User: How can a nanobody grip a site where acidic side chains sit beside exposed hydrophobic ones and a glycine-rich loop offers mostly backbone? The target is a DUF2513 domain-containing protein from Fibrobacter.

Target: MERDMDLVREILLDIESVPAGCDWEHKDYGRNEDTVYEHIQIMKQAGLVSGGIHEGSGGRFPVSVKITWNGYEFLDASRDSKVWNSVKQKAMDSGVSLTFDVLLNALKMAAQTLDKLF

Starting nanobody: QVQLQESGGGLVQAGGSLRLSCVASGRTGSIKRSVWFRQAPGKERKFVAAIRDDITDYAESVKGRFTISRDNAKNTVHLQMNSLKPEDTAVYYCHSYFRSIGRAYWGKGTQVTVSS

Predicted structure:
Amino acid sequence: MERDMDLVREILLDIESVPAGCDWEHKDYGRNEDTVYEHIQIMKQAGLVSGGIHEGSGGRFPVSVKITWNGYEFLDASRDSKVWNSVKQKAMDSGVSLTFDVLLNALKMAAQTLDKLF
Amino acid sequence: QVQLQESGGGLVQAGGSLRLSCVASGRTGSIKRSVWFRQAPGKERKFVAAIRDDITDYAESVKGRFTISRDNAKNTVHLQMNSLKPEDTAVYYCHSYFRSIGRAYWGKGTQVTVSS
């Protein structure tokens, strides 16, 4: 399955919006359930989120899925739509494999450049 | 706004029984899914039992000894714990999902101590 970096960003924004005392719960985000849960697992492997997914006879559900410090760095760098779309497009146009680390580093550099201009 | 409150914990001898309750307050609608977790000192929180609709699921270590149930009219989930062992000693937390709100909530926890 190809990684959907727009979905990763949507999930992180949604997790950030969850009030204290609550846990994030699965939404479809216009994708099927398997895709969303697979992205949670990839995001956990990349260190963007902590917690996990419980699987049992009654199905699966998220448990204590929280944004990590590194997850906030990615989210903060990707908040500006122009930066997000520009970096994503440049990575796609260059033919470079869109590894998560490559995209994250490019977003961090773009965010730092914008901060210095202001 | 929504609060979960556990009760029914305490000190009990090995082989004894306890019944935990988790009551939801606030405007929640029905409970869609409820889960009991437990956490022993210095350890990670571990799954104990879950109920979603009428489907139940149990950790292997508690199968046959623990029974999860719910009363949607009272927005209450119960954990009947029989044949308790010292290894069941932990803080027990409820975790309930309410479909109408689209969120899951944690309770504050209740201590269960099983002496040998």
């Amino acid at each position: 399955m190809e990684r959907d970096m727009d979905l990763v960003r949507e999930i992180l924004l949604d997790i950030e919006s969850v009030p204290a005392g609550c846990d994030w719960e699965h939404k479809d985000y216009g994708r099927n359930e398997d895709t969303v849960y697979e992205h949670i697992q990839i995001m956990k492997q990349a260190g963007l989120v902590s917690g996990g997914i419980h699987e049992g006879s009654g199905g699966r559900f998220p448990v204590s899925v929280k944004i990590t410090w590194n997850g906030y760095e990615f989210l903060d760098a990707s908040r500006d739509s122009k930066v997000w779309n520009s970096v994503k497009q440049k990575a796609m146009d260059s033919g470079v494999s869109l590894t998560f680390d490559v995209l994250l580093n490019a977003l961090k550099m773009a965010a730092q450049t914008l901060d210095k201009l202001f | 706004q929504v609060q979960l409150q556990e009760s029914g914990g305490g000190l009990v001898q090995a082989g004894g029984s306890l019944r935990l309750s988790c009551v939801a307050s606030g405007r929640t609608g029905s409970i869609k899914r409820s889960v009991w977790f437990r956490q022993a000192p210095g350890k990670e929180r571990k799954f104990v039992a879950a109920i979603r609709d009428d489907i139940t699921d149990y950790a292997e270590s508690v199968k046959g000894r623990f029974t999860i149930s719910r009363d949607n009219a009272k927005n209450t989930v119960h954990l009947q714990m029989n044949s308790l062992k010292p290894e069941d000693t932990a803080v027990y937390y409820c975790h309930s999902y309410f479909r109408s709100i689209g969120r899951a909530y944690w309770g504050k926890g209740t201590q269960v101590t099983v002496s040998s």

Expert: It needs both polar partners and nonpolar cover. Initially, the binder's CDR1 meets target Glu25 and Phe61, CDR2 follows target His54 to Gly58, and CDR3 lies along the target loop around Asp23. Numbering is sequential along each chain, not an antibody scheme. All structures and outcomes here are computed from models of the interface, not measured.

User: Does R33E with A104H disrupt the binder's association with the target?

Expert: Yes, association is predicted to be severely disrupted. In CDR1, Arg33 originally forms a salt bridge with target Glu25 and rests against target Phe61, while CDR3's Ala104 shares a backbone hydrogen bond with target Asp23. The variant has no reliable pose. Charge repulsion from Glu25 is plausible, but neither change is isolated.

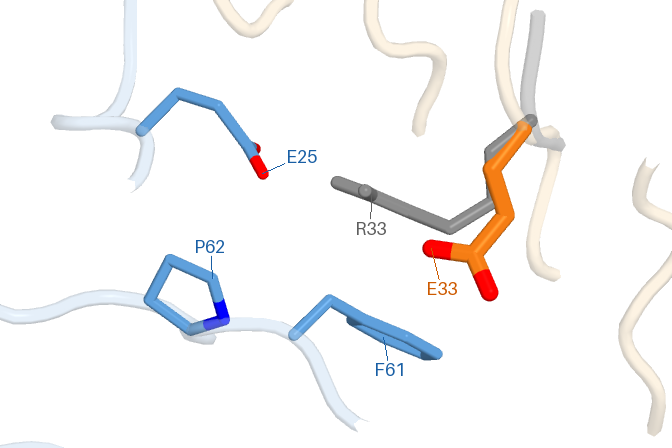
R33E laid onto the earlier pose near target Glu25, Phe61 and Pro62, with the old side chain gray, the new orange and target residues blue. Only one of the repeated predictions is pictured each time, with dashes for its possible hydrogen bonds; the text follows the consensus of the predictions, so the two can differ.

User: Might R33Y with T56I make this a weaker binder?

Expert: Yes, much weaker in the prediction, with no dependable placement. Tyrosine cannot keep the salt bridge. CDR2's Thr56 bonds to target Ser57 through its own backbone, which isoleucine could in principle also do.

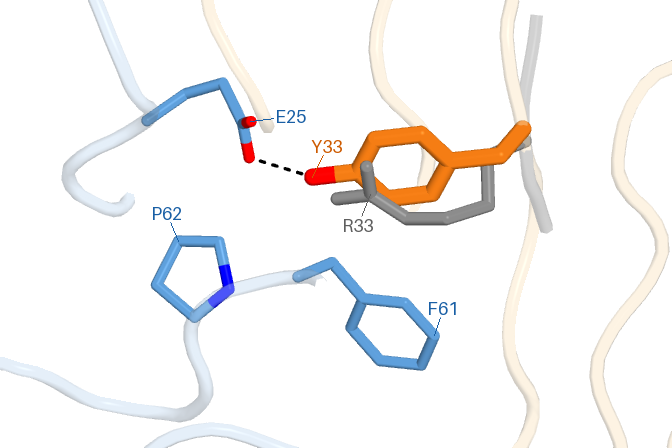
R33Y beside target Glu25, Phe61 and Pro62.

User: Is R33L alone harmful or helpful?

Expert: Harmful, the model suggests. Leucine still touches target Phe61 but gives up the salt bridge. Binder Lys32 pairs with target Glu25 instead, apparently without making up the loss, and binder Trp106 leaves target Val63.

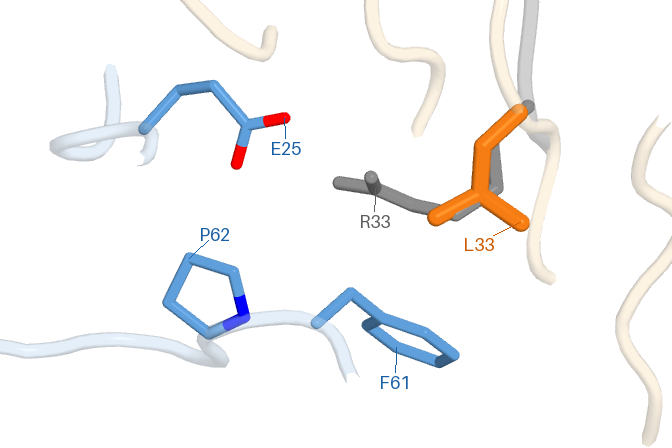
R33L beside target Glu25, Phe61 and Pro62.

User: Would A104V likely compromise the binder's hold?

Expert: Unlikely; the hold is predicted to tighten. Valine keeps the backbone bond to target Asp23 and adds packing against Asp23 and Glu25, probably by filling space that alanine leaves open. Binder Arg52 also gains a bond to the backbone of target Arg60. This becomes the best design so far.

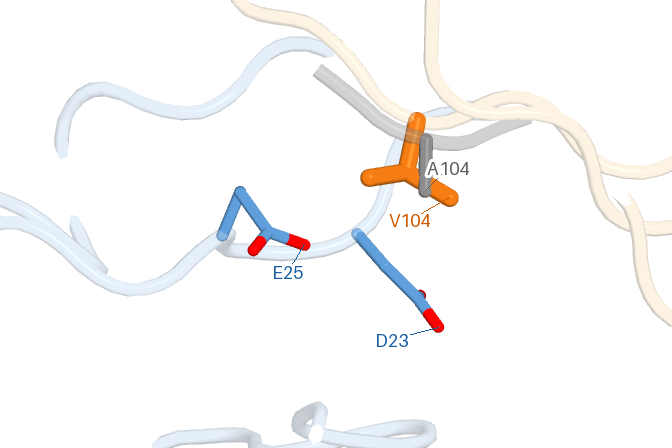
A104V beside target Asp23 and Glu25.

User: Thinking about adding Y97R and Y105D to that. Worth it?

Expert: Probably not; binding is predicted to fall sharply. These CDR3 tyrosines lie against target Glu25 and Cys22 respectively. Removing both rings may cost too much packing, though no trustworthy pose emerges to show it.

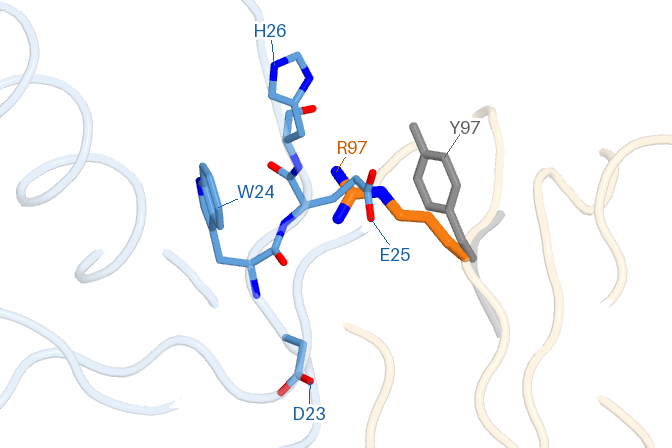
Y97R laid onto the earlier pose near target Asp23, Trp24, Glu25 and His26.

User: Is binding enhanced by R33L with R52H?

Expert: No, predicted binding is greatly diminished, and the placement is uncertain. Leucine again removes the charge facing target Glu25, while histidine in CDR2 may not reach the backbone of target Arg60 as arginine does.

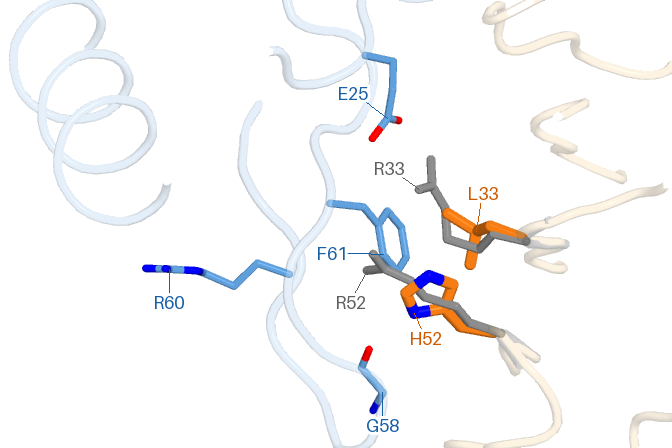
R52H and R33L laid onto the earlier pose near target Glu25, Gly58, Arg60 and Phe61.

User: Does R33Y with Y97R disrupt association?

Expert: Yes, badly, according to the prediction. Both original residues contact target Glu25. Exchanging them preserves overall charge yet yields no settled pose, suggesting that where the charge sits matters.

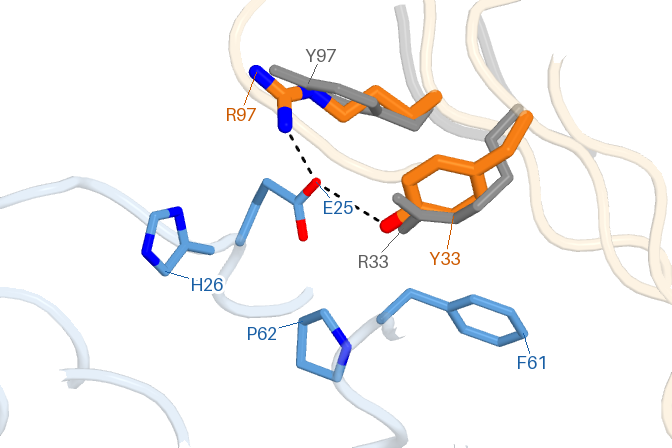
R33Y and Y97R beside target Glu25, His26, Phe61 and Pro62.

User: Could you tell me if V104I with Y105D makes a weaker binder?

Expert: Yes, a far weaker one is expected, with no clear pose. Isoleucine might crowd valine's spot against target Asp23 and Glu25, and aspartate replaces the ring on target Cys22 with a negative charge near an acidic loop.

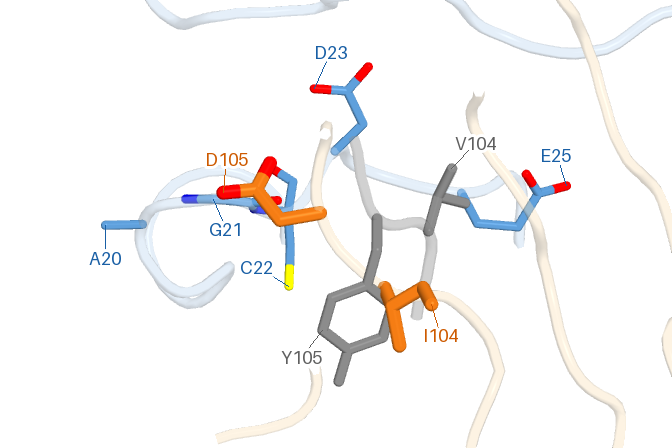
V104I and Y105D laid onto the earlier pose near target Ala20, Gly21, Cys22, Asp23 and Glu25.

User: Is V35P with R52L harmful or helpful?

Expert: Harmful, as modelled. Proline in CDR1 retains valine's contact with target Phe61. Leucine loses arginine's bond to the backbone of target Arg60 and only grazes target Gly58. That loss, or backbone strain from proline, could be responsible.

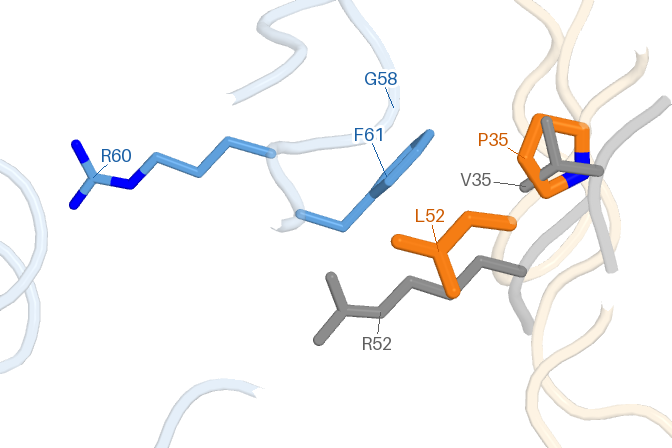
R52L and V35P beside target Gly58, Arg60 and Phe61.

User: Would R33K with R103K compromise the hold?

Expert: Yes, the predicted hold suffers greatly. CDR3's Arg103 lies against target Pro19 and Cys22. Both charges survive, so perhaps lysine cannot match binder Arg33's fit to target Glu25 and Phe61, but without a credible pose the cause stays open.

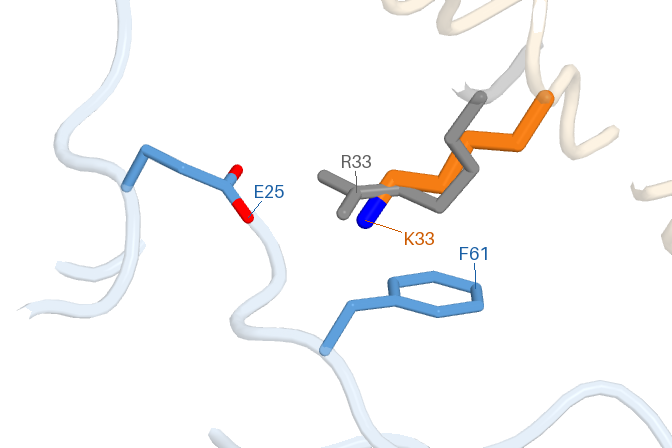
R33K beside target Glu25 and Phe61.

User: Thinking about D57Y with Y105Q. Worth it?

Expert: Probably not; a steep fall in binding is predicted. CDR2's Asp57 hydrogen-bonds to target His54 and nestles against target Gly56 and Ser57. Tyrosine may be too bulky there, while glutamine removes the ring on target Cys22. The new contacts cannot be assigned.

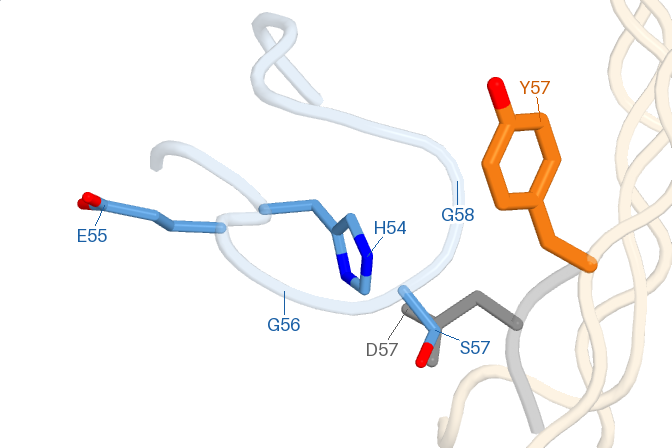
D57Y beside target His54 through Gly58.

User: Is binding enhanced by R52G with V104A?

Expert: No, computed binding is much diminished. Glycine makes no lasting contact where arginine reaches the target backbone. Alanine keeps the backbone bond to target Asp23 but surrenders valine's packing.

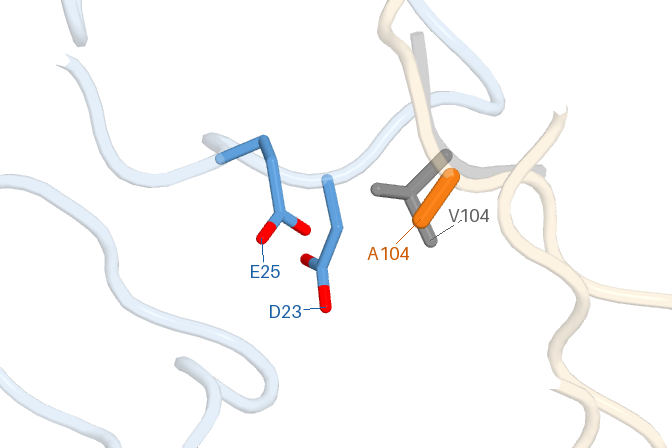
V104A beside target Asp23 and Glu25.

User: Does Y97Q with Y105I disrupt association?

Expert: Yes, strong disruption is predicted. Glutamine still lies against target Glu25, but isoleucine merely brushes target Gly21 and Cys22, and binder Arg52 loses its bond to target Arg60. Poorer cover of Cys22 may contribute.

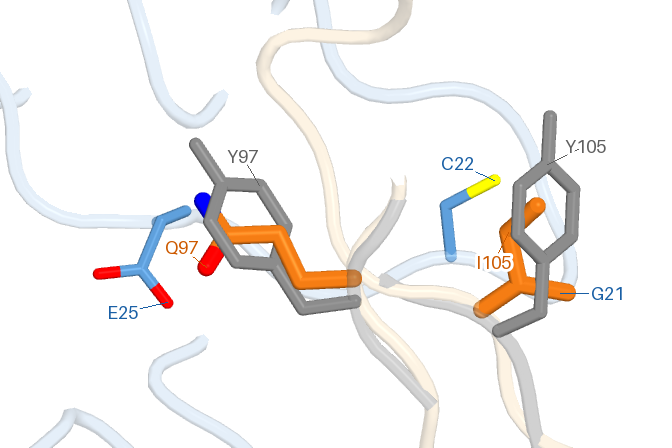
Y105I and Y97Q beside target Gly21, Cys22 and Glu25.

User: I wonder whether R33F with D57H makes a weaker binder.

Expert: Yes, far weaker in the model, which finds no convincing pose. Phenylalanine cannot form the salt bridge with target Glu25, and histidine may not reproduce aspartate's bond to target His54.

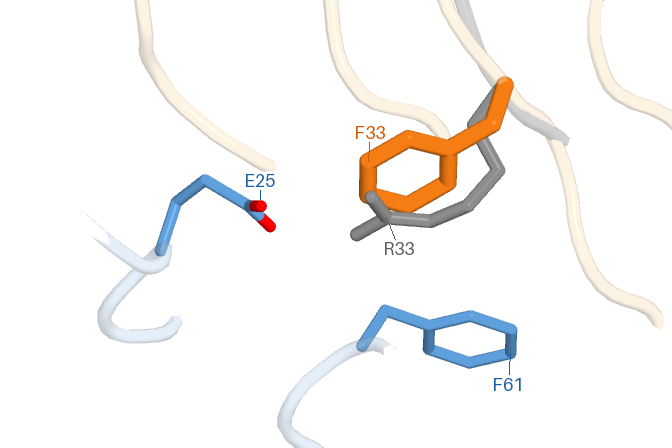
R33F laid onto the earlier pose near target Glu25 and Phe61.

User: Is D57E with R103V harmful or helpful?

Expert: Helpful, by prediction. Glutamate keeps the bond to target His54 and the contact with Gly56. Valine stays on target Cys22 and trades target Pro19 for Val18, plausibly a good nonpolar match. Binder Arg52 now bonds to the backbone of target Gly58, and binder Trp106 regains target Val63. Either change could be responsible, and both join A104V in the best design so far.

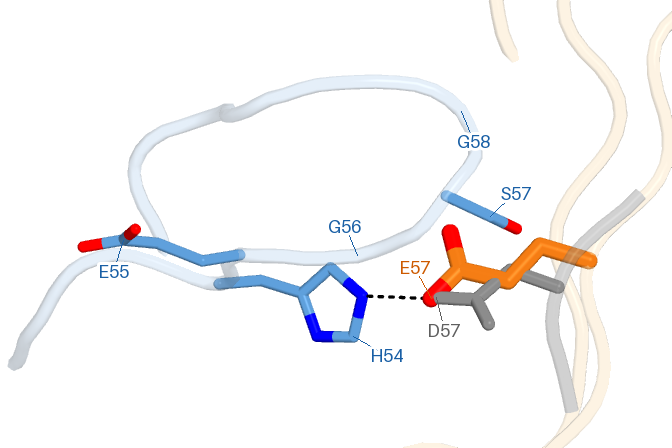
D57E beside target His54 through Gly58.

User: Would R52Q with Y97K likely compromise that design's hold?

Expert: Unlikely; a tighter hold is predicted, and both changes are kept. Glutamine preserves the bond to the backbone of target Gly58. Lysine lies against target Glu25 as tyrosine does, and its charge may suit that acidic loop, although no salt bridge appears. Binder Ile55 regains target Gly58, and binder Glu57 adds a bond to the backbone of target Ser57. The two changes' contributions cannot be separated.

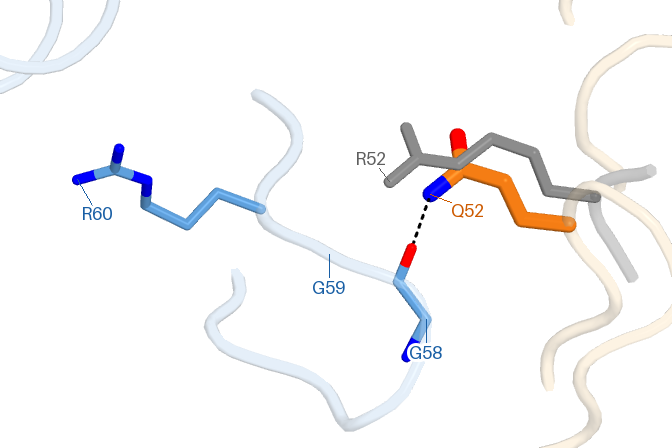
R52Q beside target Gly58, Gly59 and Arg60.

User: Which design is best overall?

Expert: The one carrying R52Q, D57E, Y97K, R103V and A104V. Its interface is confidently modelled, and it is predicted to bind far better than the start.

Final nanobody: QVQLQESGGGLVQAGGSLRLSCVASGRTGSIKRSVWFRQAPGKERKFVAAIQDDITEYAESVKGRFTISRDNAKNTVHLQMNSLKPEDTAVYYCHSKFRSIGVVYWGKGTQVTVSS

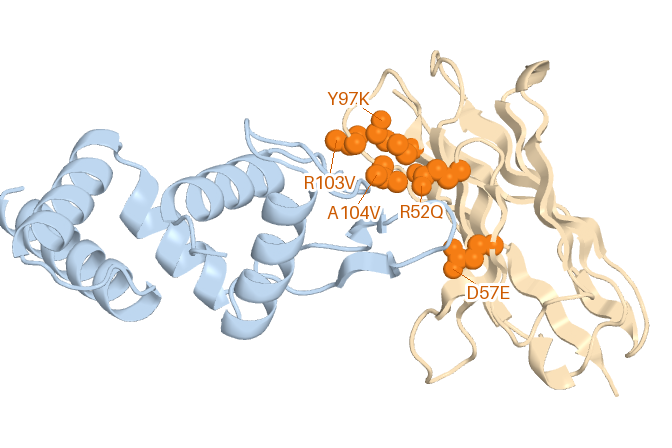
The final complex, with the target pale blue, the binder pale orange and side chains that differ from the start as orange spheres.

User: What does this target want from a binder?

Expert: The predictions favor arginine at binder position 33, serving both target Glu25 and Phe61, and valine at 104, adding packing to a backbone bond with target Asp23. Only these preferences rest on single changes.

Paired changes suggest a carboxylate at binder position 57 for target His54, a flexible hydrogen-bond donor such as glutamine at 52 for the glycine-rich loop, lysine at 97 beside target Glu25, and valine at 103 with tyrosine at 105 around target Cys22. Binder Val35, Phe37, Phe47 and Trp106 supply further packing, while binder His95 and Trp106 bond to target Asp23.

The predictions argue against replacing binder Arg33 and, more tentatively, against removing the ring at 105, putting a ring at 57, or using glycine, leucine or histidine at 52.